Editing an antibody against ribosomal protein uL23

A phenylalanine in the C-terminal tail, the second of an adjacent pair flanked by acidic residues, is the landmark of this site on bacterial large ribosomal subunit protein uL23. Nearby lie a lysine-bearing strand and a hydrophobic patch formed by helices.

Target sequence: MNIYDVIKKPLITEKTTVEKDDKNVIAFVVNGAANKIEIKAAVEKLFNAQVSAVNTVNVAGKTKRTAKGIGKRSNWKKAYVTLKEGSNVDFFEA

Starting antibody Fv: VH: EVQLLESGGGLVQPGGSLRLSCAASGFTFSKSLMSWVRQAPGKGLEWVSAINKNGDDTYYADSVKGRFTISRDNSKNTLYLQMNSLRAEDTAVYYCAKVTSLVLYWGQGTLVTVSS VL: DIQMTQSPSSLSASVGDRVTITCRASQSIVFLLNWYQQKPGKAPKLLIYAADNLQSGVPSRFSGSGSGTDFTLTISSLQPEDFATYYCQQNLNKPALTFGQGTKVEIK

A structure prediction model supplies every structure and binding outcome described here; none is measured. Antibody residues are marked heavy or light and numbered sequentially along each chain.

At the start, heavy CDR3 lies against the target's tail, around that landmark Phe92. Light CDR1 and CDR2 meet the target's strand from Lys8 to Pro10, and light CDR1 also reaches target Tyr4. Each design is made from, and compared with, the parent sequence, meaning the best one so far.

1. What follows from changing heavy threonine 28 to serine, heavy threonine 100 to tyrosine and heavy tyrosine 105 to methionine? Predicted affinity holds about level, and the parent sequence stays. Heavy Tyr100 gives up threonine's hydrogen bonds to the target backbone but extends its packing to target Glu93. Heavy Met105 loses the packing and hydrogen bond at target Phe92, and heavy Ser28 loses a faint touch on target Ala94. The new packing may offset these losses, or the lost contacts may matter little.

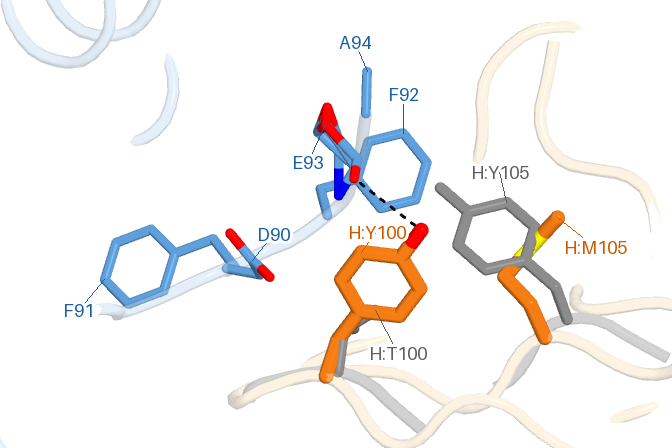
Heavy threonine 100 to tyrosine and tyrosine 105 to methionine, with old side chains gray, new ones orange and target Asp90 to Ala94 blue. The close-ups each come from a single predicted structure, whose polar contacts are dashed; a bond that most other predictions lack is treated as absent in the text.

2. How does a design fare with heavy aspartate 57 to glutamate, light asparagine 91 to histidine and light leucine 92 to isoleucine? The set is predicted to be harmless but no better, and is not kept. The first two positions make no lasting target contact before or after. Light Ile92 rests against target Tyr4 and Leu46, which leucine only grazes, while heavy Leu102 loses contact with target Phe92.

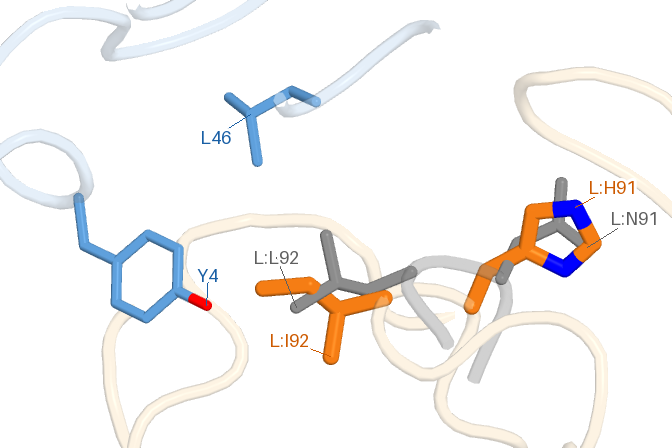
Light leucine 92 to isoleucine and asparagine 91 to histidine, with target Tyr4 and Leu46.

3. What happens with heavy valine 103 to phenylalanine and light valine 30 to phenylalanine? Predicted affinity falls sharply. In the parent sequence, heavy Val103 sits against target Phe92 and light Val30 against target Tyr4. The edited antibody cannot be placed reliably, so its contacts are unknown. One or both rings may be too large for the space.

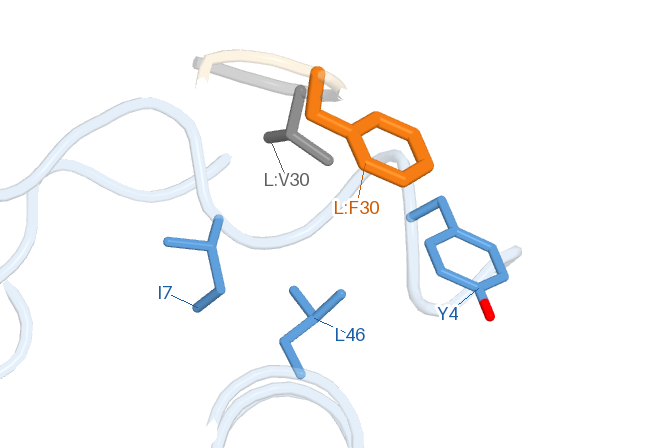
Light valine 30 to phenylalanine, with target Tyr4, Ile7 and Leu46.

4. What comes of heavy phenylalanine 27 to leucine, heavy tyrosine 105 to asparagine and light phenylalanine 31 to leucine? Together they are predicted to be very harmful, and no trustworthy arrangement of the complex emerges. Each edit removes a ring from the interface: heavy Phe27 from target Ala94, heavy Tyr105 from target Phe92, and light Phe31 from target Ile7 through Pro10. Design 1 tolerates losing heavy Tyr105, which casts suspicion on the other edits without isolating either.

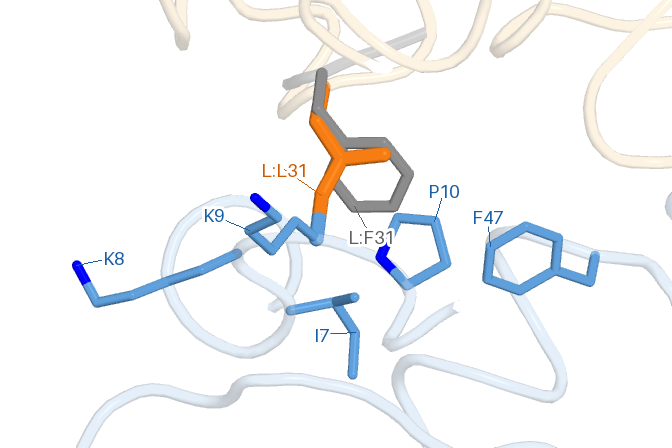
Light phenylalanine 31 to leucine, with target Ile7 to Pro10 and Phe47.

5. What does heavy valine 103 to methionine do alone? Predicted affinity is essentially unchanged, so valine stays. Both side chains touch target Phe92, suggesting that a flexible hydrophobic chain can do the same job as a short, branched one.

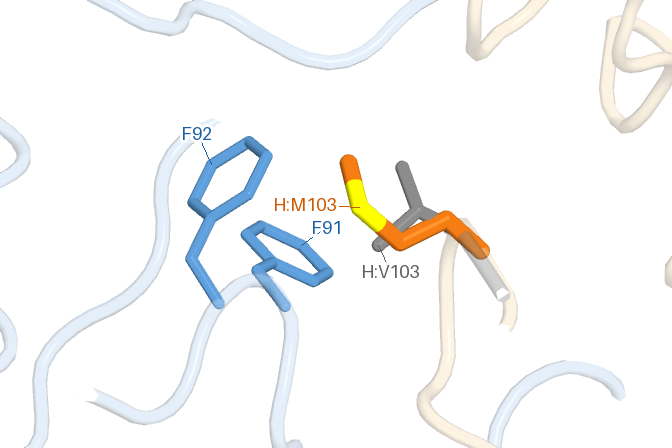
Heavy valine 103 to methionine, with target Phe91 and Phe92.

6. What is the effect of light lysine 94 to arginine, in CDR3? Predicted affinity rises, and this design becomes the parent sequence. Lysine has no stable partner on the target, whereas arginine forms a hydrogen bond to the backbone of target Leu46. Its longer reach and broad guanidinium group plausibly make that bond easier to form with the same charge.

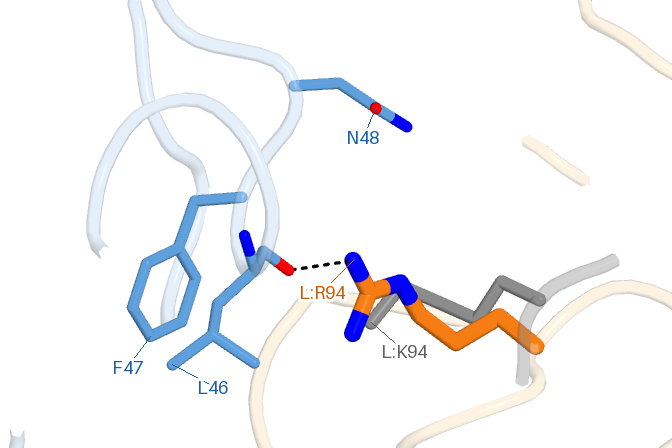
Light lysine 94 to arginine, with target Leu46, Phe47 and Asn48.

7. How do light serine 28 to glycine and light tyrosine 49 to alanine affect the design? They are predicted to be harmless, but bring no gain and are dropped. Light Gly28 loses a marginal touch on target Tyr4. In the framework, light Ala49 keeps tyrosine's contact with target Phe92 but not with target Ile12, so the latter appears dispensable here.

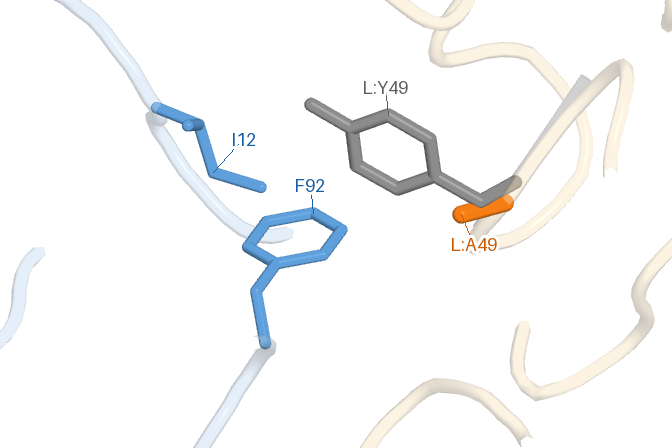
Light tyrosine 49 to alanine, with target Ile12 and Phe92.

8. What results from light leucine 32 to phenylalanine with light arginine 94 to proline? The pair is predicted to be helpful, and both edits enter the parent sequence. Light Phe32 settles against target Leu46 and Phe47, where leucine makes no lasting contact, while light Pro94 gives up arginine's hydrogen bond. Heavy Ser101 also gains a hydrogen bond to the backbone of target Asp90 and stops touching target Phe91. Covering the hydrophobic patch with a ring is a likely explanation, though that edit is not tested alone.

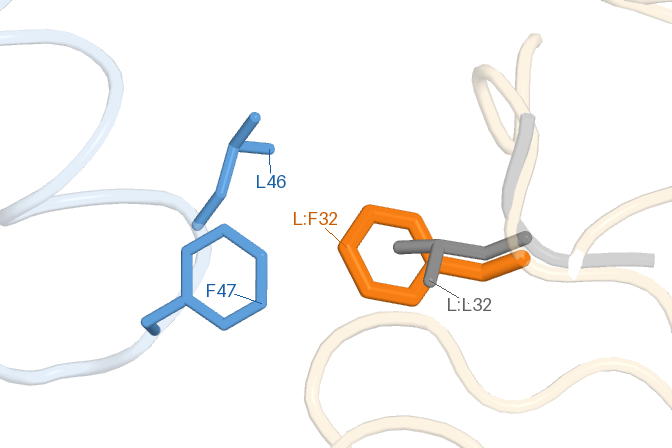
Light leucine 32 to phenylalanine, with target Leu46 and Phe47.

9. Where does heavy serine 101 to tryptophan lead? Predicted affinity falls. Serine touches target Phe47 and hydrogen-bonds to the backbone of target Asp90. Tryptophan reaches a wider surface, including target Pro10, Ile26 and Phe28, and bonds instead to the backbone of target Phe91 and Phe92. The antibody shifts, and heavy Thr100 loses its packing against target Asp90 and its bond to target Phe91. The extra hydrophobic contact apparently does not repay disturbing the fit along the tail.

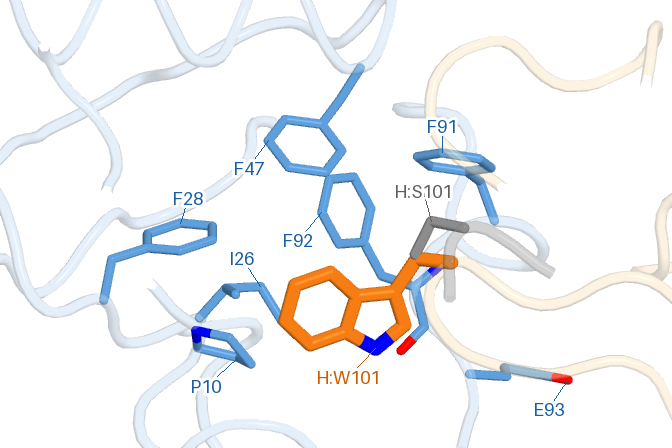
Heavy serine 101 to tryptophan, with target Pro10, Ile26, Phe28, Phe47, Phe91 and Phe92.

10. What about heavy threonine 100 to glycine? Predicted affinity stays about the same, and threonine is retained. Threonine lies along target Asp90 to Phe92 and bonds to the backbone of target Phe91. Glycine merely brushes target Asp90, and heavy Val103 also loses target Phe92. The contacts do not explain why so little changes.

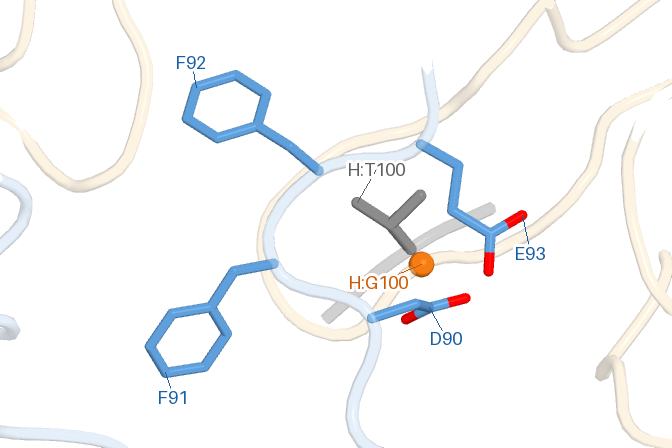
Heavy threonine 100 to glycine, with target Asp90 to Glu93.

11. How does the design respond to light phenylalanine 31 to tyrosine? Predicted affinity falls steeply. Phenylalanine lies across target Ile7, Lys8, Lys9 and Pro10, but with tyrosine the complex has no dependable modelled arrangement. The only addition is a hydroxyl group, which may lack room or a hydrogen-bonding partner. A close fit around this ring would also agree with design 4.

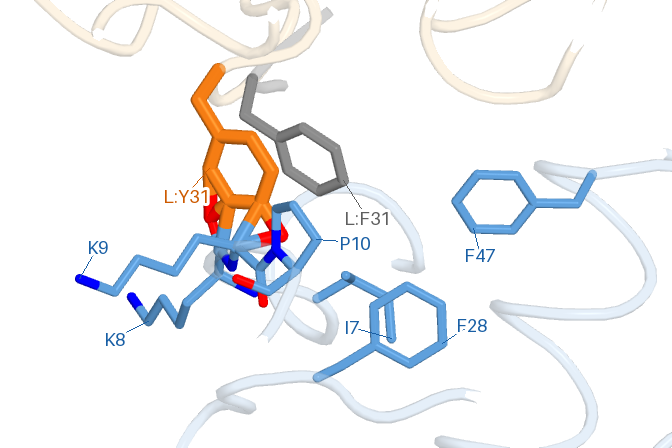
Light phenylalanine 31 to tyrosine, with target Ile7 to Pro10, Phe28 and Phe47.

12. What do heavy serine 101 to glutamine, light phenylalanine 31 to aspartate and light leucine 92 to tyrosine do together? They are predicted to be severely harmful, leaving the antibody's placement uncertain. The edits replace the serine bonded to target Asp90, put a charge where a ring covers the target's strand, and enlarge a residue that skims target Tyr4 and Leu46. Losing light Phe31 could be enough, judging from design 11, but the effects cannot be separated.

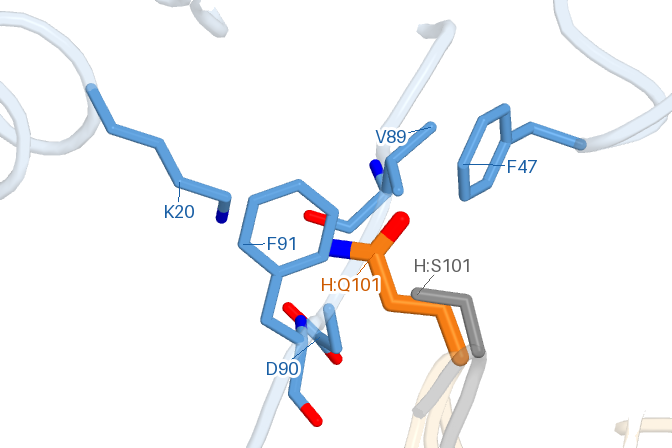
Heavy serine 101 to glutamine, overlaid on the parent sequence's pose, with target Lys20, Phe47 and Val89 to Phe91.

13. What is the outcome of heavy tyrosine 105 to phenylalanine, light phenylalanine 32 to leucine and light tyrosine 49 to phenylalanine? Predicted affinity falls. Heavy Phe105 keeps target Phe92 but loses the packing and backbone hydrogen bond that tyrosine now makes with target Glu93. Light Leu32 loses target Leu46 and scarcely reaches target Phe47, while light Phe49 preserves tyrosine's contacts. Heavy Val2 and Ser101 also lose contacts with the tail. Removing the ring at light 32 is a plausible cause, given design 8, though the tail losses may contribute.

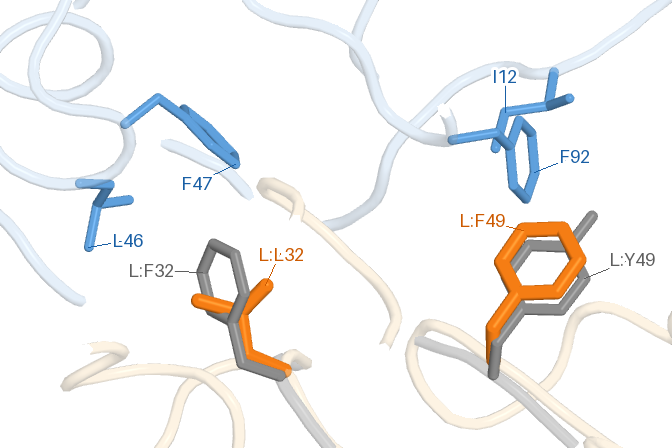
Light tyrosine 49 to phenylalanine and phenylalanine 32 to leucine, with target Ile12, Leu46, Phe47 and Phe92.

14. How does light valine 30 to alanine turn out? This edit is predicted to be harmful. Valine presses against target Tyr4, which alanine hardly reaches, and a regained contact between heavy Leu102 and target Phe92 does not compensate. With design 3, this suggests a preference for a medium-sized side chain at light 30, although phenylalanine is not tried alone.

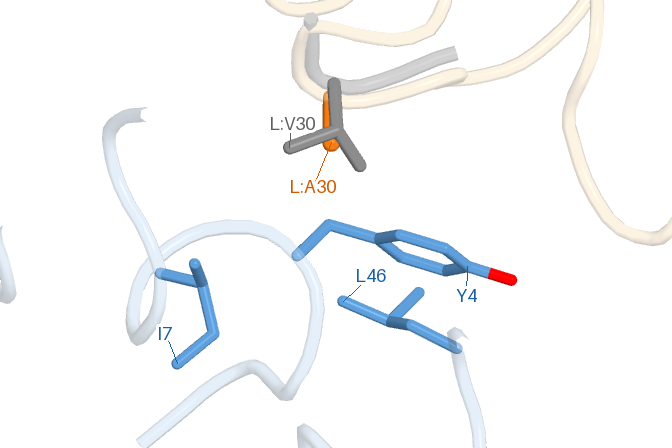
Light valine 30 to alanine, with target Tyr4, Ile7 and Leu46.

15. What happens with light leucine 92 to isoleucine, light proline 94 to arginine and light alanine 96 to arginine? Predicted affinity rises, and all three edits join the parent sequence. Light Ile92 turns a glancing touch into packing against target Tyr4 and Leu46, and light Arg94 restores the bond to the backbone of target Leu46. Neither residue at light 96 has a steady target contact. Light Arg94 helps alone in design 6, whereas light Ile92 belongs to a neutral set in design 2, so the restored bond is the better-supported explanation, though unproven.

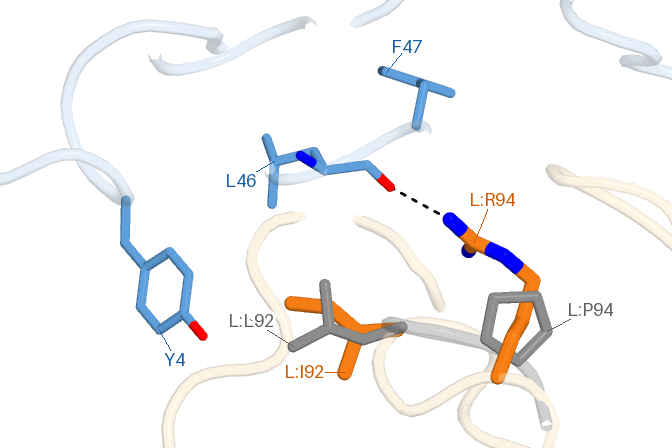
Light leucine 92 to isoleucine and proline 94 to arginine, with target Tyr4, Leu46 and Phe47.

16. What follows from heavy serine 101 to threonine? Predicted affinity falls. Threonine keeps target Phe47 and a hydrogen bond to target Asp90, but loses serine's backbone-to-backbone bond with that aspartate. It now touches target Phe91, whose backbone pairs with heavy Leu102. Meanwhile, heavy Tyr105 lets go of target Glu93, and light Phe32 of target Leu46. Even an added methyl group seems enough to unsettle the loop and its neighbors.

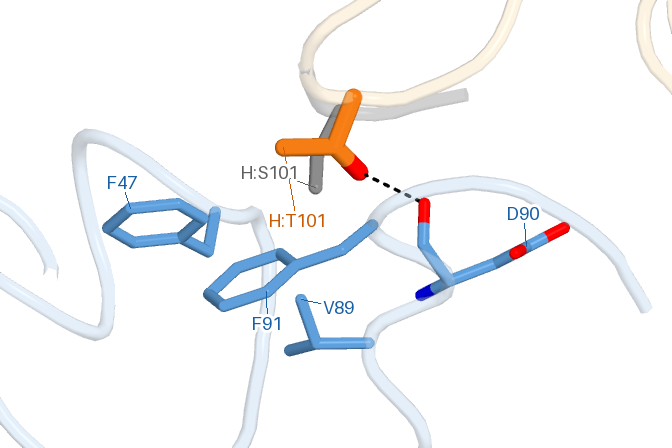
Heavy serine 101 to threonine, with target Phe47 and Val89 to Phe91.

17. How does a design with heavy threonine 100 to tryptophan and light tyrosine 49 to isoleucine fare? The pair is predicted to be very harmful, and no reliable complex is obtained. Both original residues touch target Phe92. Heavy 100 tolerates tyrosine and glycine, and light 49 tolerates alanine, so a poor fit of one or both new side chains seems likelier than a need for the old ones.

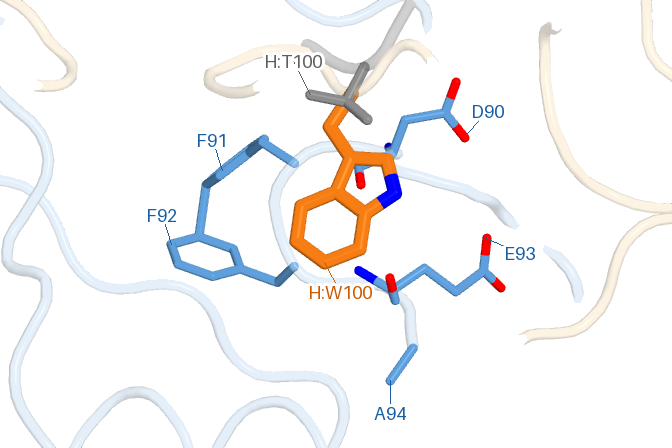
Heavy threonine 100 to tryptophan, with target Asp90 to Ala94.

Design 15 is the best overall, with predicted affinity far above the start and a moderately confident modelled interface. It carries four edits, all in the light chain: leucine 32 to phenylalanine, leucine 92 to isoleucine, lysine 94 to arginine and alanine 96 to arginine.

Final antibody sequence: VH: EVQLLESGGGLVQPGGSLRLSCAASGFTFSKSLMSWVRQAPGKGLEWVSAINKNGDDTYYADSVKGRFTISRDNSKNTLYLQMNSLRAEDTAVYYCAKVTSLVLYWGQGTLVTVSS VL: DIQMTQSPSSLSASVGDRVTITCRASQSIVFFLNWYQQKPGKAPKLLIYAADNLQSGVPSRFSGSGSGTDFTLTISSLQPEDFATYYCQQNINRPRLTFGQGTKVEIK

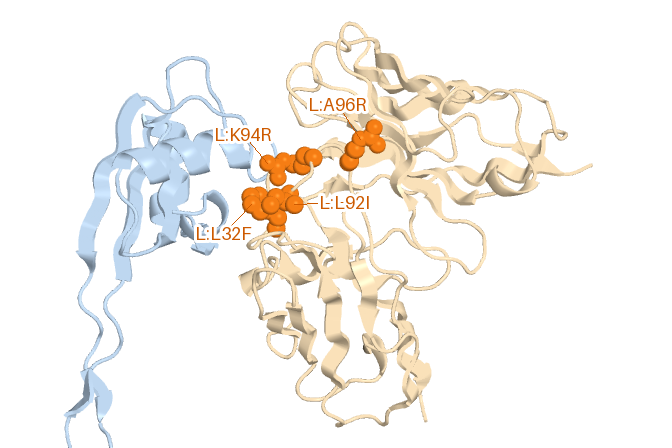
The whole final complex, with the target pale blue, the antibody pale orange and side chains that differ from the start as orange spheres.

Along the target's strand, the predictions favor phenylalanine at light 31. Over the helical patch, they favor valine at light 30 against target Tyr4, arginine at light 94 to reach the backbone of target Leu46, and probably phenylalanine at light 32 against target Leu46 and Phe47. Light Ile92 fits there too, though neither it nor light Arg96 has an established benefit of its own.

At the tail, the predictions favor a small serine at heavy 101, paired with the backbone of target Asp90. The residues around target Phe92 are more forgiving, with heavy 100, 103 and 105 and light 49 each accepting some replacements. Salt bridges from heavy Lys98 to target Asp90 and light Asp52 to target Lys9 persist, but no edit tests them. The predictions argue against replacing light Phe31, enlarging heavy Ser101 or shrinking light Val30, and for caution with combinations that put bulky rings where smaller side chains already pack.